The nanobody covers a mostly helical surface of bacterial holo-[acyl-carrier-protein] synthase, where aromatic side chains lie among charged ones beside a short loop.

Target sequence: MILGLGIDLCDVRRMRRQLDNDPDGFAGAVFKPAEIAYCNSKHRPAEHFAARFAAKEAVVKALSAAGGEGSFWQDIEIIRTADGQPRVELGGRLRELADGLGAAGIHLSITHTDDMAAAVAVVEGAVEGPT

Starting nanobody: QVQLQESGGGLVQAGGSLRLSCAASGTLANIKYVGWYRQAPGKQREWVAGIDSGGTTNYADFVKGRFTISRDNAKNTVFLQMNSLKPEDTAVYYCNRINPPSDDEDAPWGKGTQVTVSS

Predicted complex (target, then binder):
Amino acid sequence: MILGLGIDLCDVRRMRRQLDNDPDGFAGAVFKPAEIAYCNSKHRPAEHFAARFAAKEAVVKALSAAGGEGSFWQDIEIIRTADGQPRVELGGRLRELADGLGAAGIHLSITHTDDMAAAVAVVEGAVEGPT
Amino acid sequence: QVQLQESGGGLVQAGGSLRLSCAASGTLANIKYVGWYRQAPGKQREWVAGIDSGGTTNYADFVKGRFTISRDNAKNTVFLQMNSLKPEDTAVYYCNRINPPSDDEDAPWGKGTQVTVSS
């Protein structure tokens, strides 16, 4: 069953401005080192940073809709599987929160244009058995 | 709006220690991330360290374990403990929140606090 749903949009131009103004502080606040390395390897890094930011915010919103409180960018890592699909790894406080809510999985979809990134996250719970 | 104000700077000999304070005018726990920055004369402001609302920290490479950032939500204050200070640490030190790109508003910089490390 679906416990929560979240969507977020991130303006690529605003992301680029933040990265230009504070490349170490802002990136270090929001992204993990592997995410920074991945995004900087891309032809247009700001689009990929914006996509990952939108994904993190969508995950936070989905957890909040499932009854959770907490918003820690560093507890969320957006990774690529071998087939290129984006996946979410939760750590620390957000992992504990998701476990307490009965989350069995978090599903993610990400897209972007030159100007905008969008992400959708779904928190799925386990099927409840007869009591 | 929550405002941040720096204090605790001063003159210290190389190898000495200082503790900087970043006091919030409101509830610090509502600020997702606070960073310490520094700016030496004629140089760009550079990030030093940061801490999120849950206490997770990160540091610039040049810190090399000499500085420790911490937060005390009861006092609404973020601290930067600076040990083993070097003359190249001489700068005006600032704290500021980091706003997400979705916000239309940049957080303004404070006056900073001067740290001077003598030989």

Every structure and binding outcome here is computed rather than measured. Residues are numbered sequentially along each chain, not by an antibody scheme. Each round modifies the current lead, initially the starting nanobody, and is compared with it.

## Round 1: All three CDRs

Following K32Y/Y33F/N58L/A107V, the complex is predicted to be less stable. Binder Lys32 gives up a salt bridge to target Glu57 and a hydrogen bond to Ser71, and its replacement rests against Glu69 and Gly70. Binder Leu58 cannot keep the hydrogen bond to the target's Gly28 backbone. Binder Phe33 still meets target Ala29, while position 107 stays out of steady contact. The lost polar bonds may be responsible, though no substitution is isolated.

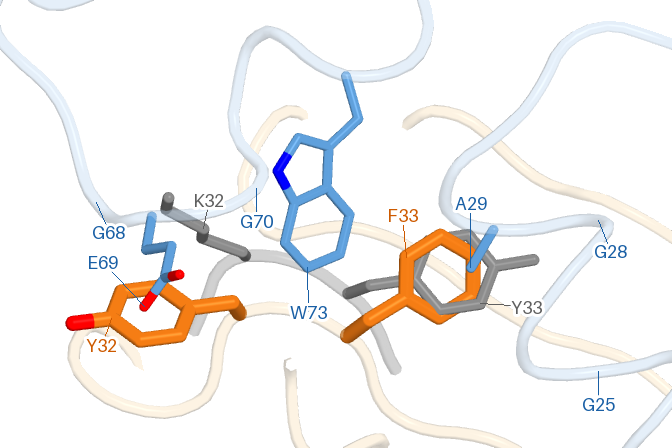
K32Y/Y33F, with old side chains in gray, new ones in orange, and target residues including Ala29, Glu69 and Gly70 in blue. Dashes in these pictures mark polar contacts in a single prediction; some don't hold up in repeat predictions, and the text doesn't count them.

## Round 2: Position 52

The D52Q variant is predicted to bind worse than the current lead. In CDR2, binder Asp52 pairs with target Arg93, whereas neutral glutamine only lies against target Gln74. Losing the charge pair probably matters, and binder Lys32 also loses its bond to target Ser71.

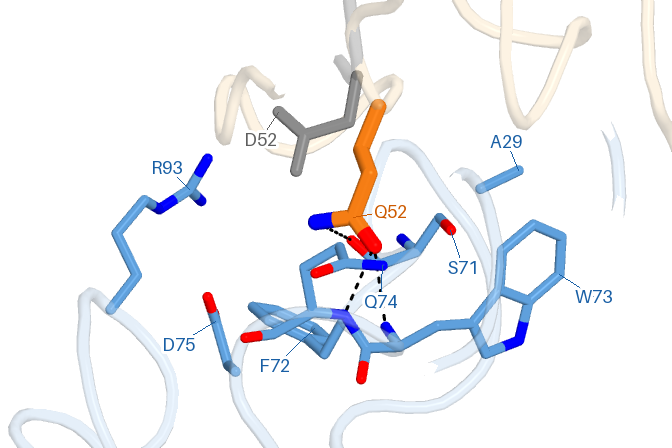
D52Q near target Gln74 and Arg93.

## Round 3: Position 100

Our model suggests that P100L enhances recognition of the target. The CDR3 proline touches target Phe53 and Trp73. Leucine meets Phe26 and Trp73, and binder Ile98 now reaches that tryptophan too. A flexible hydrocarbon side chain seems to fit this aromatic patch better. The variant becomes the current lead.

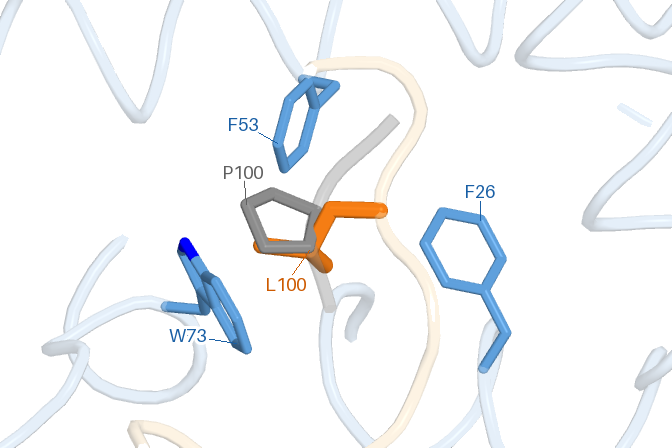
P100L among target Phe26, Phe53 and Trp73.

## Round 4: Positions 33, 56, 58 and 102

Following Y33N/T56Y/N58F/S102Y, the modelled complex is more stable. The nanobody changes pose, and its residue 33, in CDR1, leaves target Ala29 to hydrogen-bond with Ser71 and touch Trp73. In CDR2, where Thr56 has no steady partner, Tyr56 lies against target Phe72 and bonds to Asp75 and the backbones of Gln74 and Asp75. Binder residue 58 trades its bond to target Gly28 for packing against Trp73 and Gln74. Binder residue 102, formerly grazing target Arg14, now meets Phe53.

In the framework, Tyr37 moves from target Asp22 to Gly25, whose backbone also bonds to that of binder Arg45. Broader aromatic packing plausibly helps, but the credit belongs to the set, and all four substitutions are carried forward.

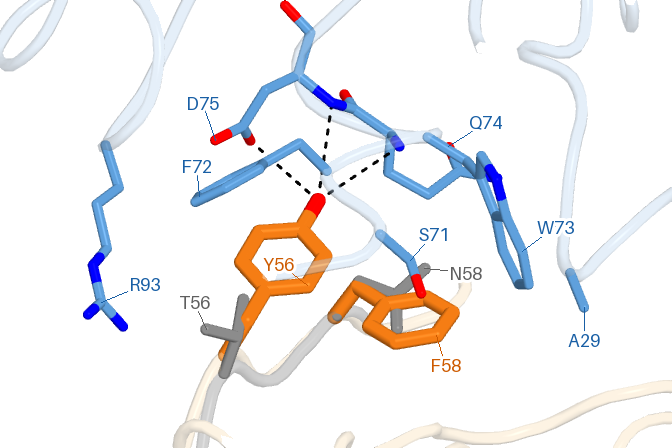
T56Y/N58F near target Phe72, Trp73, Gln74 and Asp75, with the old binder overlaid on the new pose.

## Round 5: Positions 54 and 99

Set against the current lead, G54N/N99Q has worse computed binding. Both positions start with only marginal contacts. In CDR2, Asn54 now bonds to the target's Ser71 backbone, and in CDR3, Gln99 engages target Gln18. However, binder Tyr56 loses its bonds to the target backbone and its packing against Asp75, which may outweigh those gains.

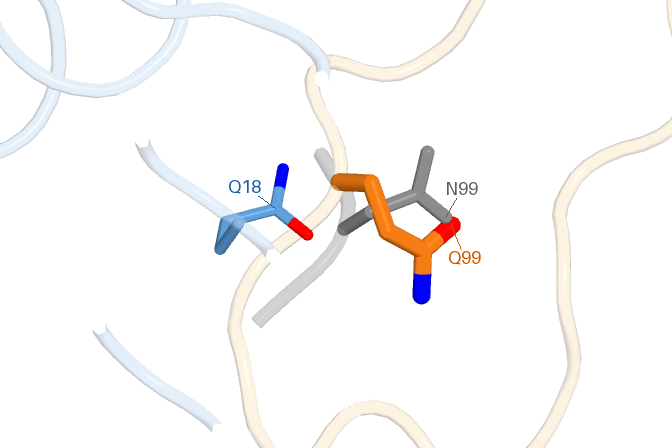
N99Q beside target Gln18.

## Round 6: Position 103

Our model suggests that D103S hinders recognition. The backbone of Asp103, in CDR3, hydrogen-bonds to target Arg14, while serine merely brushes Arg17. Binder Tyr56 also loses its bonds to the target backbone. An acidic residue may help hold CDR3 near these positive arginines.

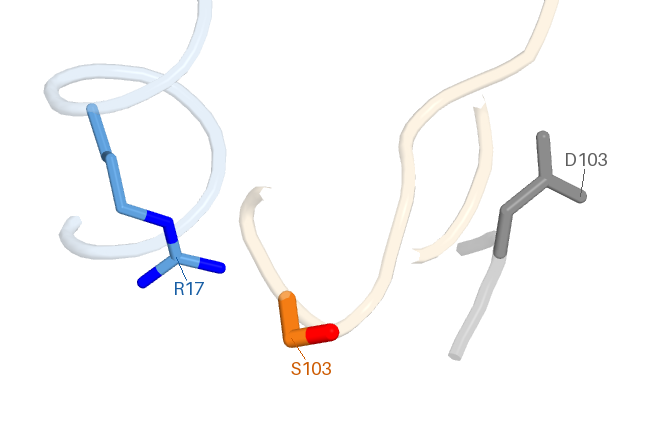
D103S near target Arg17, with the old binder overlaid on the new pose.

## Round 7: Position 99

Following N99Q alone, the complex is predicted to be about equally stable. Binder Gln99 packs against target Gln18 and bonds to it through its own backbone, but binder Asp106 loses its bond to target Asn21, perhaps an even trade. The current lead stays. By comparison, G54N looks like the liability in round 5, at least in that pairing.

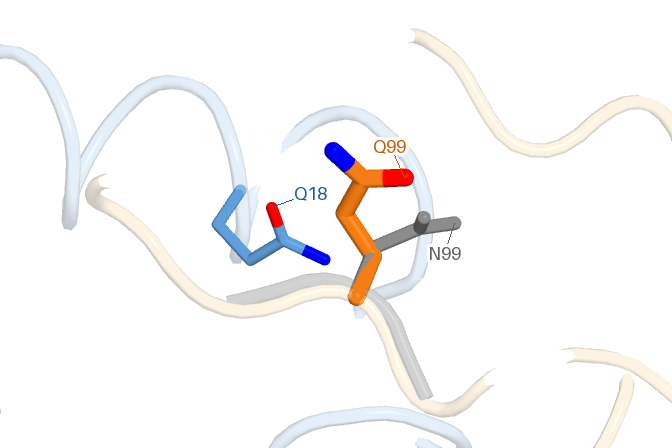
N99Q and target Gln18.

## Round 8: Positions 33, 98, 99 and 101

The N33L/I98L/N99H/P101L variant is predicted to bind far worse. Binder Pro101 nestles among target Cys10, Arg14, Met15, Phe26 and Phe53, whereas leucine, in a shifted pose, reaches only Phe53 and Trp73. Binder Leu33 forfeits the bond to target Ser71, binder Leu98 exchanges target Ala29 for Phe26, and position 99 remains peripheral. Losing the proline's compact fit is a plausible cause, though it cannot be separated from the rest.

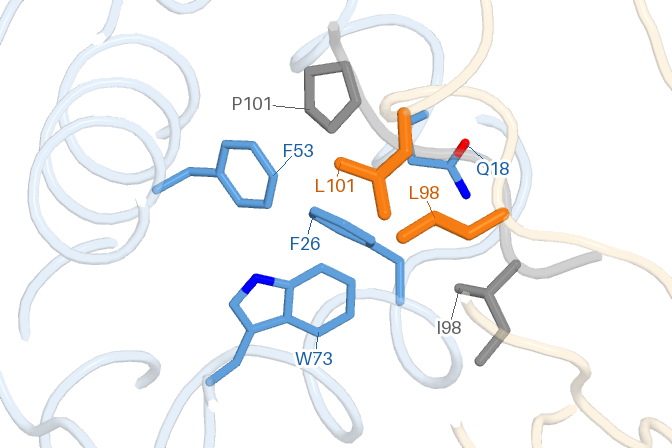
P101L/I98L near target Phe26, Phe53 and Trp73, with the old binder overlaid on the new pose.

## Round 9: Position 100

Our model suggests that L100Y hinders recognition. Binder Leu100 now sits against target Phe53 and Trp73. Tyrosine keeps both and adds a hydrogen bond to target Glu57, yet binder Pro101 loses its packing with target Arg14, as does binder Tyr102 with target Phe53. The larger ring may displace its neighbours.

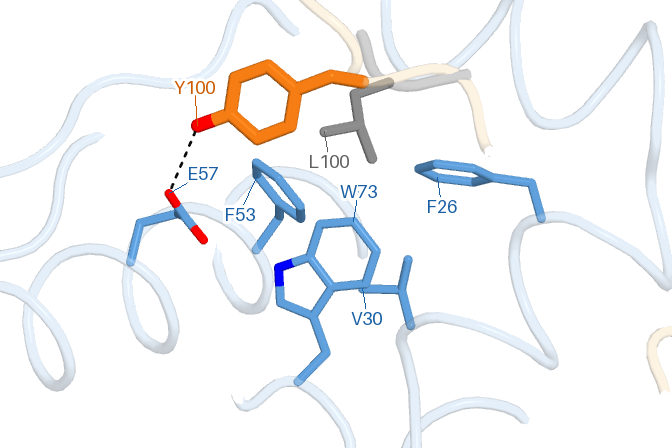
L100Y among target Phe53, Glu57 and Trp73.

## Round 10: Position 106

Following D106L, the modelled complex is about as stable as before. This CDR3 position exchanges a hydrogen bond to target Asn21 for packing against Arg17 and Asn21, while the contacts of binder Tyr56 rearrange. Either chemistry appears acceptable, and the current lead is unchanged.

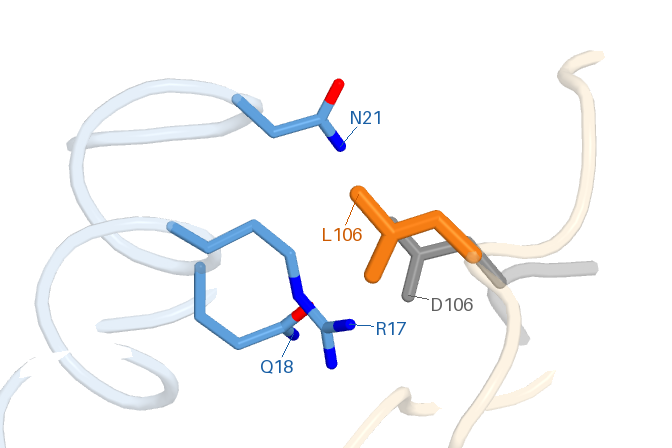
D106L beside target Arg17 and Asn21.

## Round 11: Position 56

Compared with the current lead, Y56D has far worse predicted binding. Aspartate forms a salt bridge with target Arg93, but sacrifices the ring's packing and hydrogen bonds and puts negative charge beside target Asp75. The nanobody shifts, and its Asn33 loses the bond to target Ser71. Repulsion and lost packing probably outweigh the new charge pair.

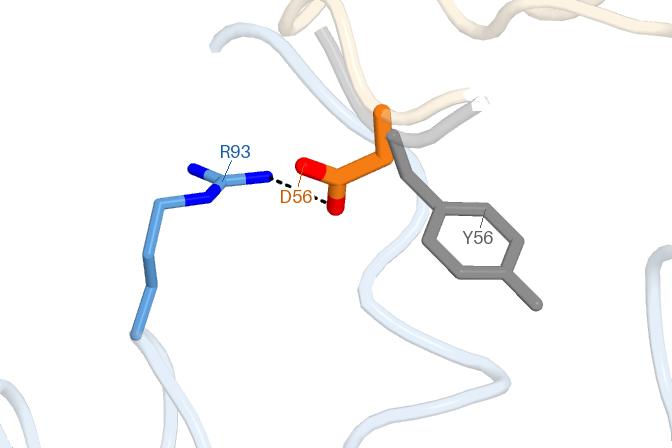
Y56D near target Arg93, with the old binder overlaid on the new pose.

## Round 12: Positions 99 and 106

Our model suggests that N99Q/D106L enhances recognition, although each substitution alone makes little difference. Binder residue 99 still only skims target Gln18 and Phe26, and binder Leu106 rests against target Asn21 in place of a hydrogen bond. Elsewhere, binder Arg45 gains a salt bridge to target Asp22, and binder Asp52 and Tyr56 gain packing with target Ser71 and Arg93, respectively. Other contacts are lost, and the local changes do not explain the gain. Both substitutions enter the current lead.

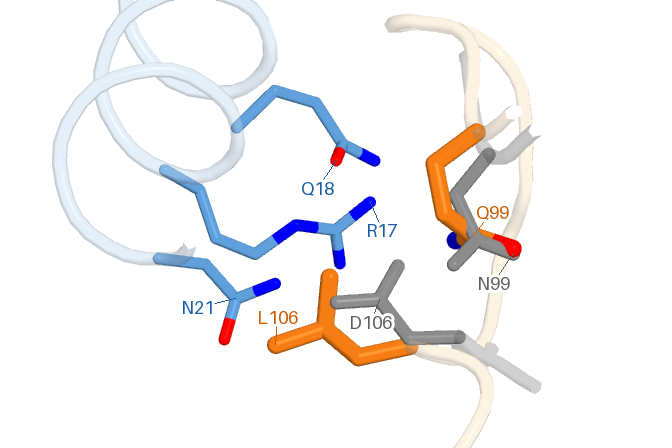
N99Q/D106L near target Arg17, Gln18 and Asn21.

## Round 13: Position 100

Following L100Y in this new background, the complex is predicted to be less stable. Tyrosine retains the backbone bond to target Gln18 and the contact with Trp73, but loses Phe53. Both tests suggest that leucine's shape suits this site better.

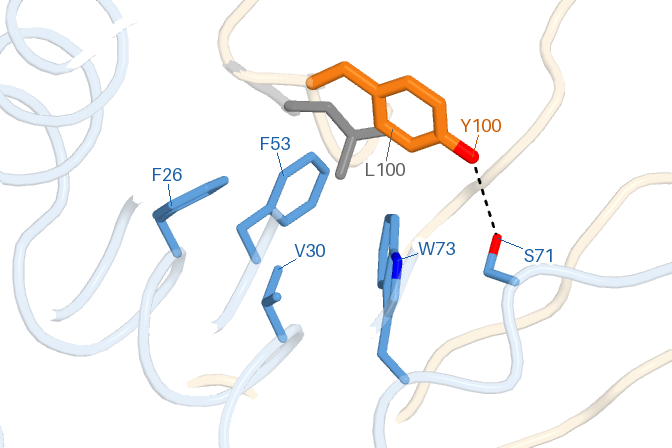
L100Y near target Phe26, Phe53 and Trp73.

## Round 14: Positions 33, 58, 98 and 99

The N33Y/F58N/I98L/Q99N variant is expected to bind far worse than the current lead. Binder positions 33, 58 and 99 regain their starting residues and their respective target partners, Ala29, Gly28 and Gln18, as the pose shifts. Binder Leu98 packs more fully, against target Phe26, Ala29 and Trp73. This apparently cannot replace the hold of binder Asn33 and Phe58 on target Ser71 and Trp73, or the lost salt bridge from binder Arg45.

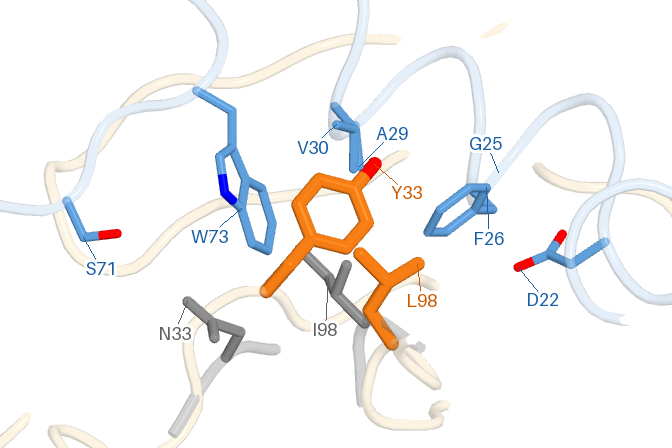
I98L/N33Y near target Phe26, Ala29, Ser71 and Trp73.

## Round 15: Positions 101 and 102

Our model suggests that P101R/Y102L greatly hinders recognition. Binder Arg101 abandons the proline's pocket and scarcely reaches target Arg14. Binder Leu102 keeps neither the tyrosine's packing with target Phe53 nor its backbone bond to Arg14. A long cation seems ill suited to a largely nonpolar pocket edged by arginine, although either substitution could contribute.

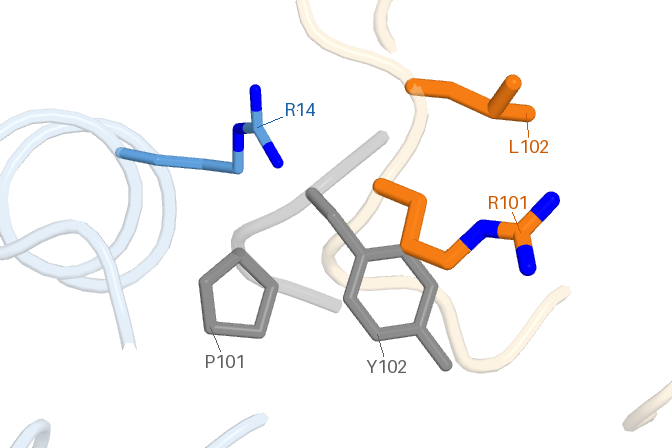
P101R/Y102L near target Arg14, with the old binder overlaid on the new pose.

## Round 16: Positions 33, 52, 100 and 103

Following N33L/D52N/L100Y/D103L, the complex is predicted to be far less stable. In the current lead, binder Asn33 and Asp52 bond to target Ser71, binder Leu100 meets the aromatic patch, and the binder's Asp103 backbone bonds to target Arg14 and Arg17. The variant cannot be placed reliably on the target, so contacts cannot explain its result.

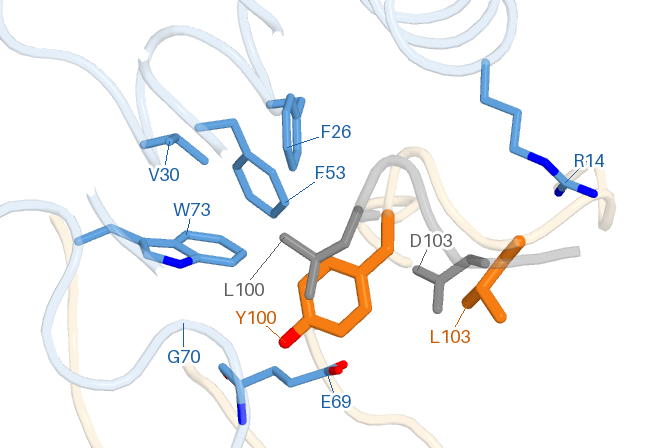
L100Y/D103L with target Arg14, Phe53 and Trp73.

## The interface as a whole

The best design carries Y33N/T56Y/N58F/N99Q/P100L/S102Y/D106L. It is predicted to bind far better than the starting nanobody, through a confidently modelled interface.

Final sequence: QVQLQESGGGLVQAGGSLRLSCAASGTLANIKNVGWYRQAPGKQREWVAGIDSGGYTFYADFVKGRFTISRDNAKNTVFLQMNSLKPEDTAVYYCNRIQLPYDDELAPWGKGTQVTVSS

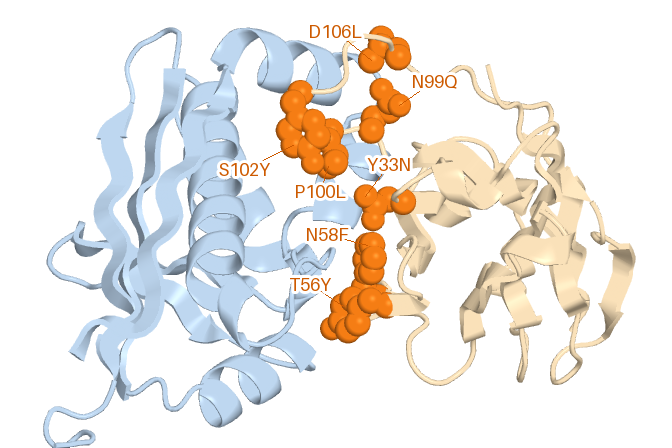
The final complex, with the target in pale blue, the binder in pale orange and side chains that differ from the start as orange spheres.

The predictions favor a binder that holds two neighbouring regions. In CDR3, they favor leucine at 100, compact proline at 101 and tyrosine at 102 around target Phe53, followed by aspartates at 103 and 104 facing target Arg14 and Arg17. Along the target's Ser71 to Asp75 stretch, they favor hydrogen-bonding Asn33 and Asp52 and aromatic Tyr56 and Phe58 on the binder. The evidence for binder positions 33, 58, 101 and 102 comes only from combined substitutions, and its Gln99 and Leu106 help only together. Framework Tyr37, Arg45 and Trp47 complete the interface around target Gly25.

In the binder, the predictions argue against tyrosine at 100, aspartate at 56, removing the charge at 52 or 103, and combinations that replace Asn33 or Pro101. A new hydrogen bond or salt bridge is not expected to help much if it costs established packing.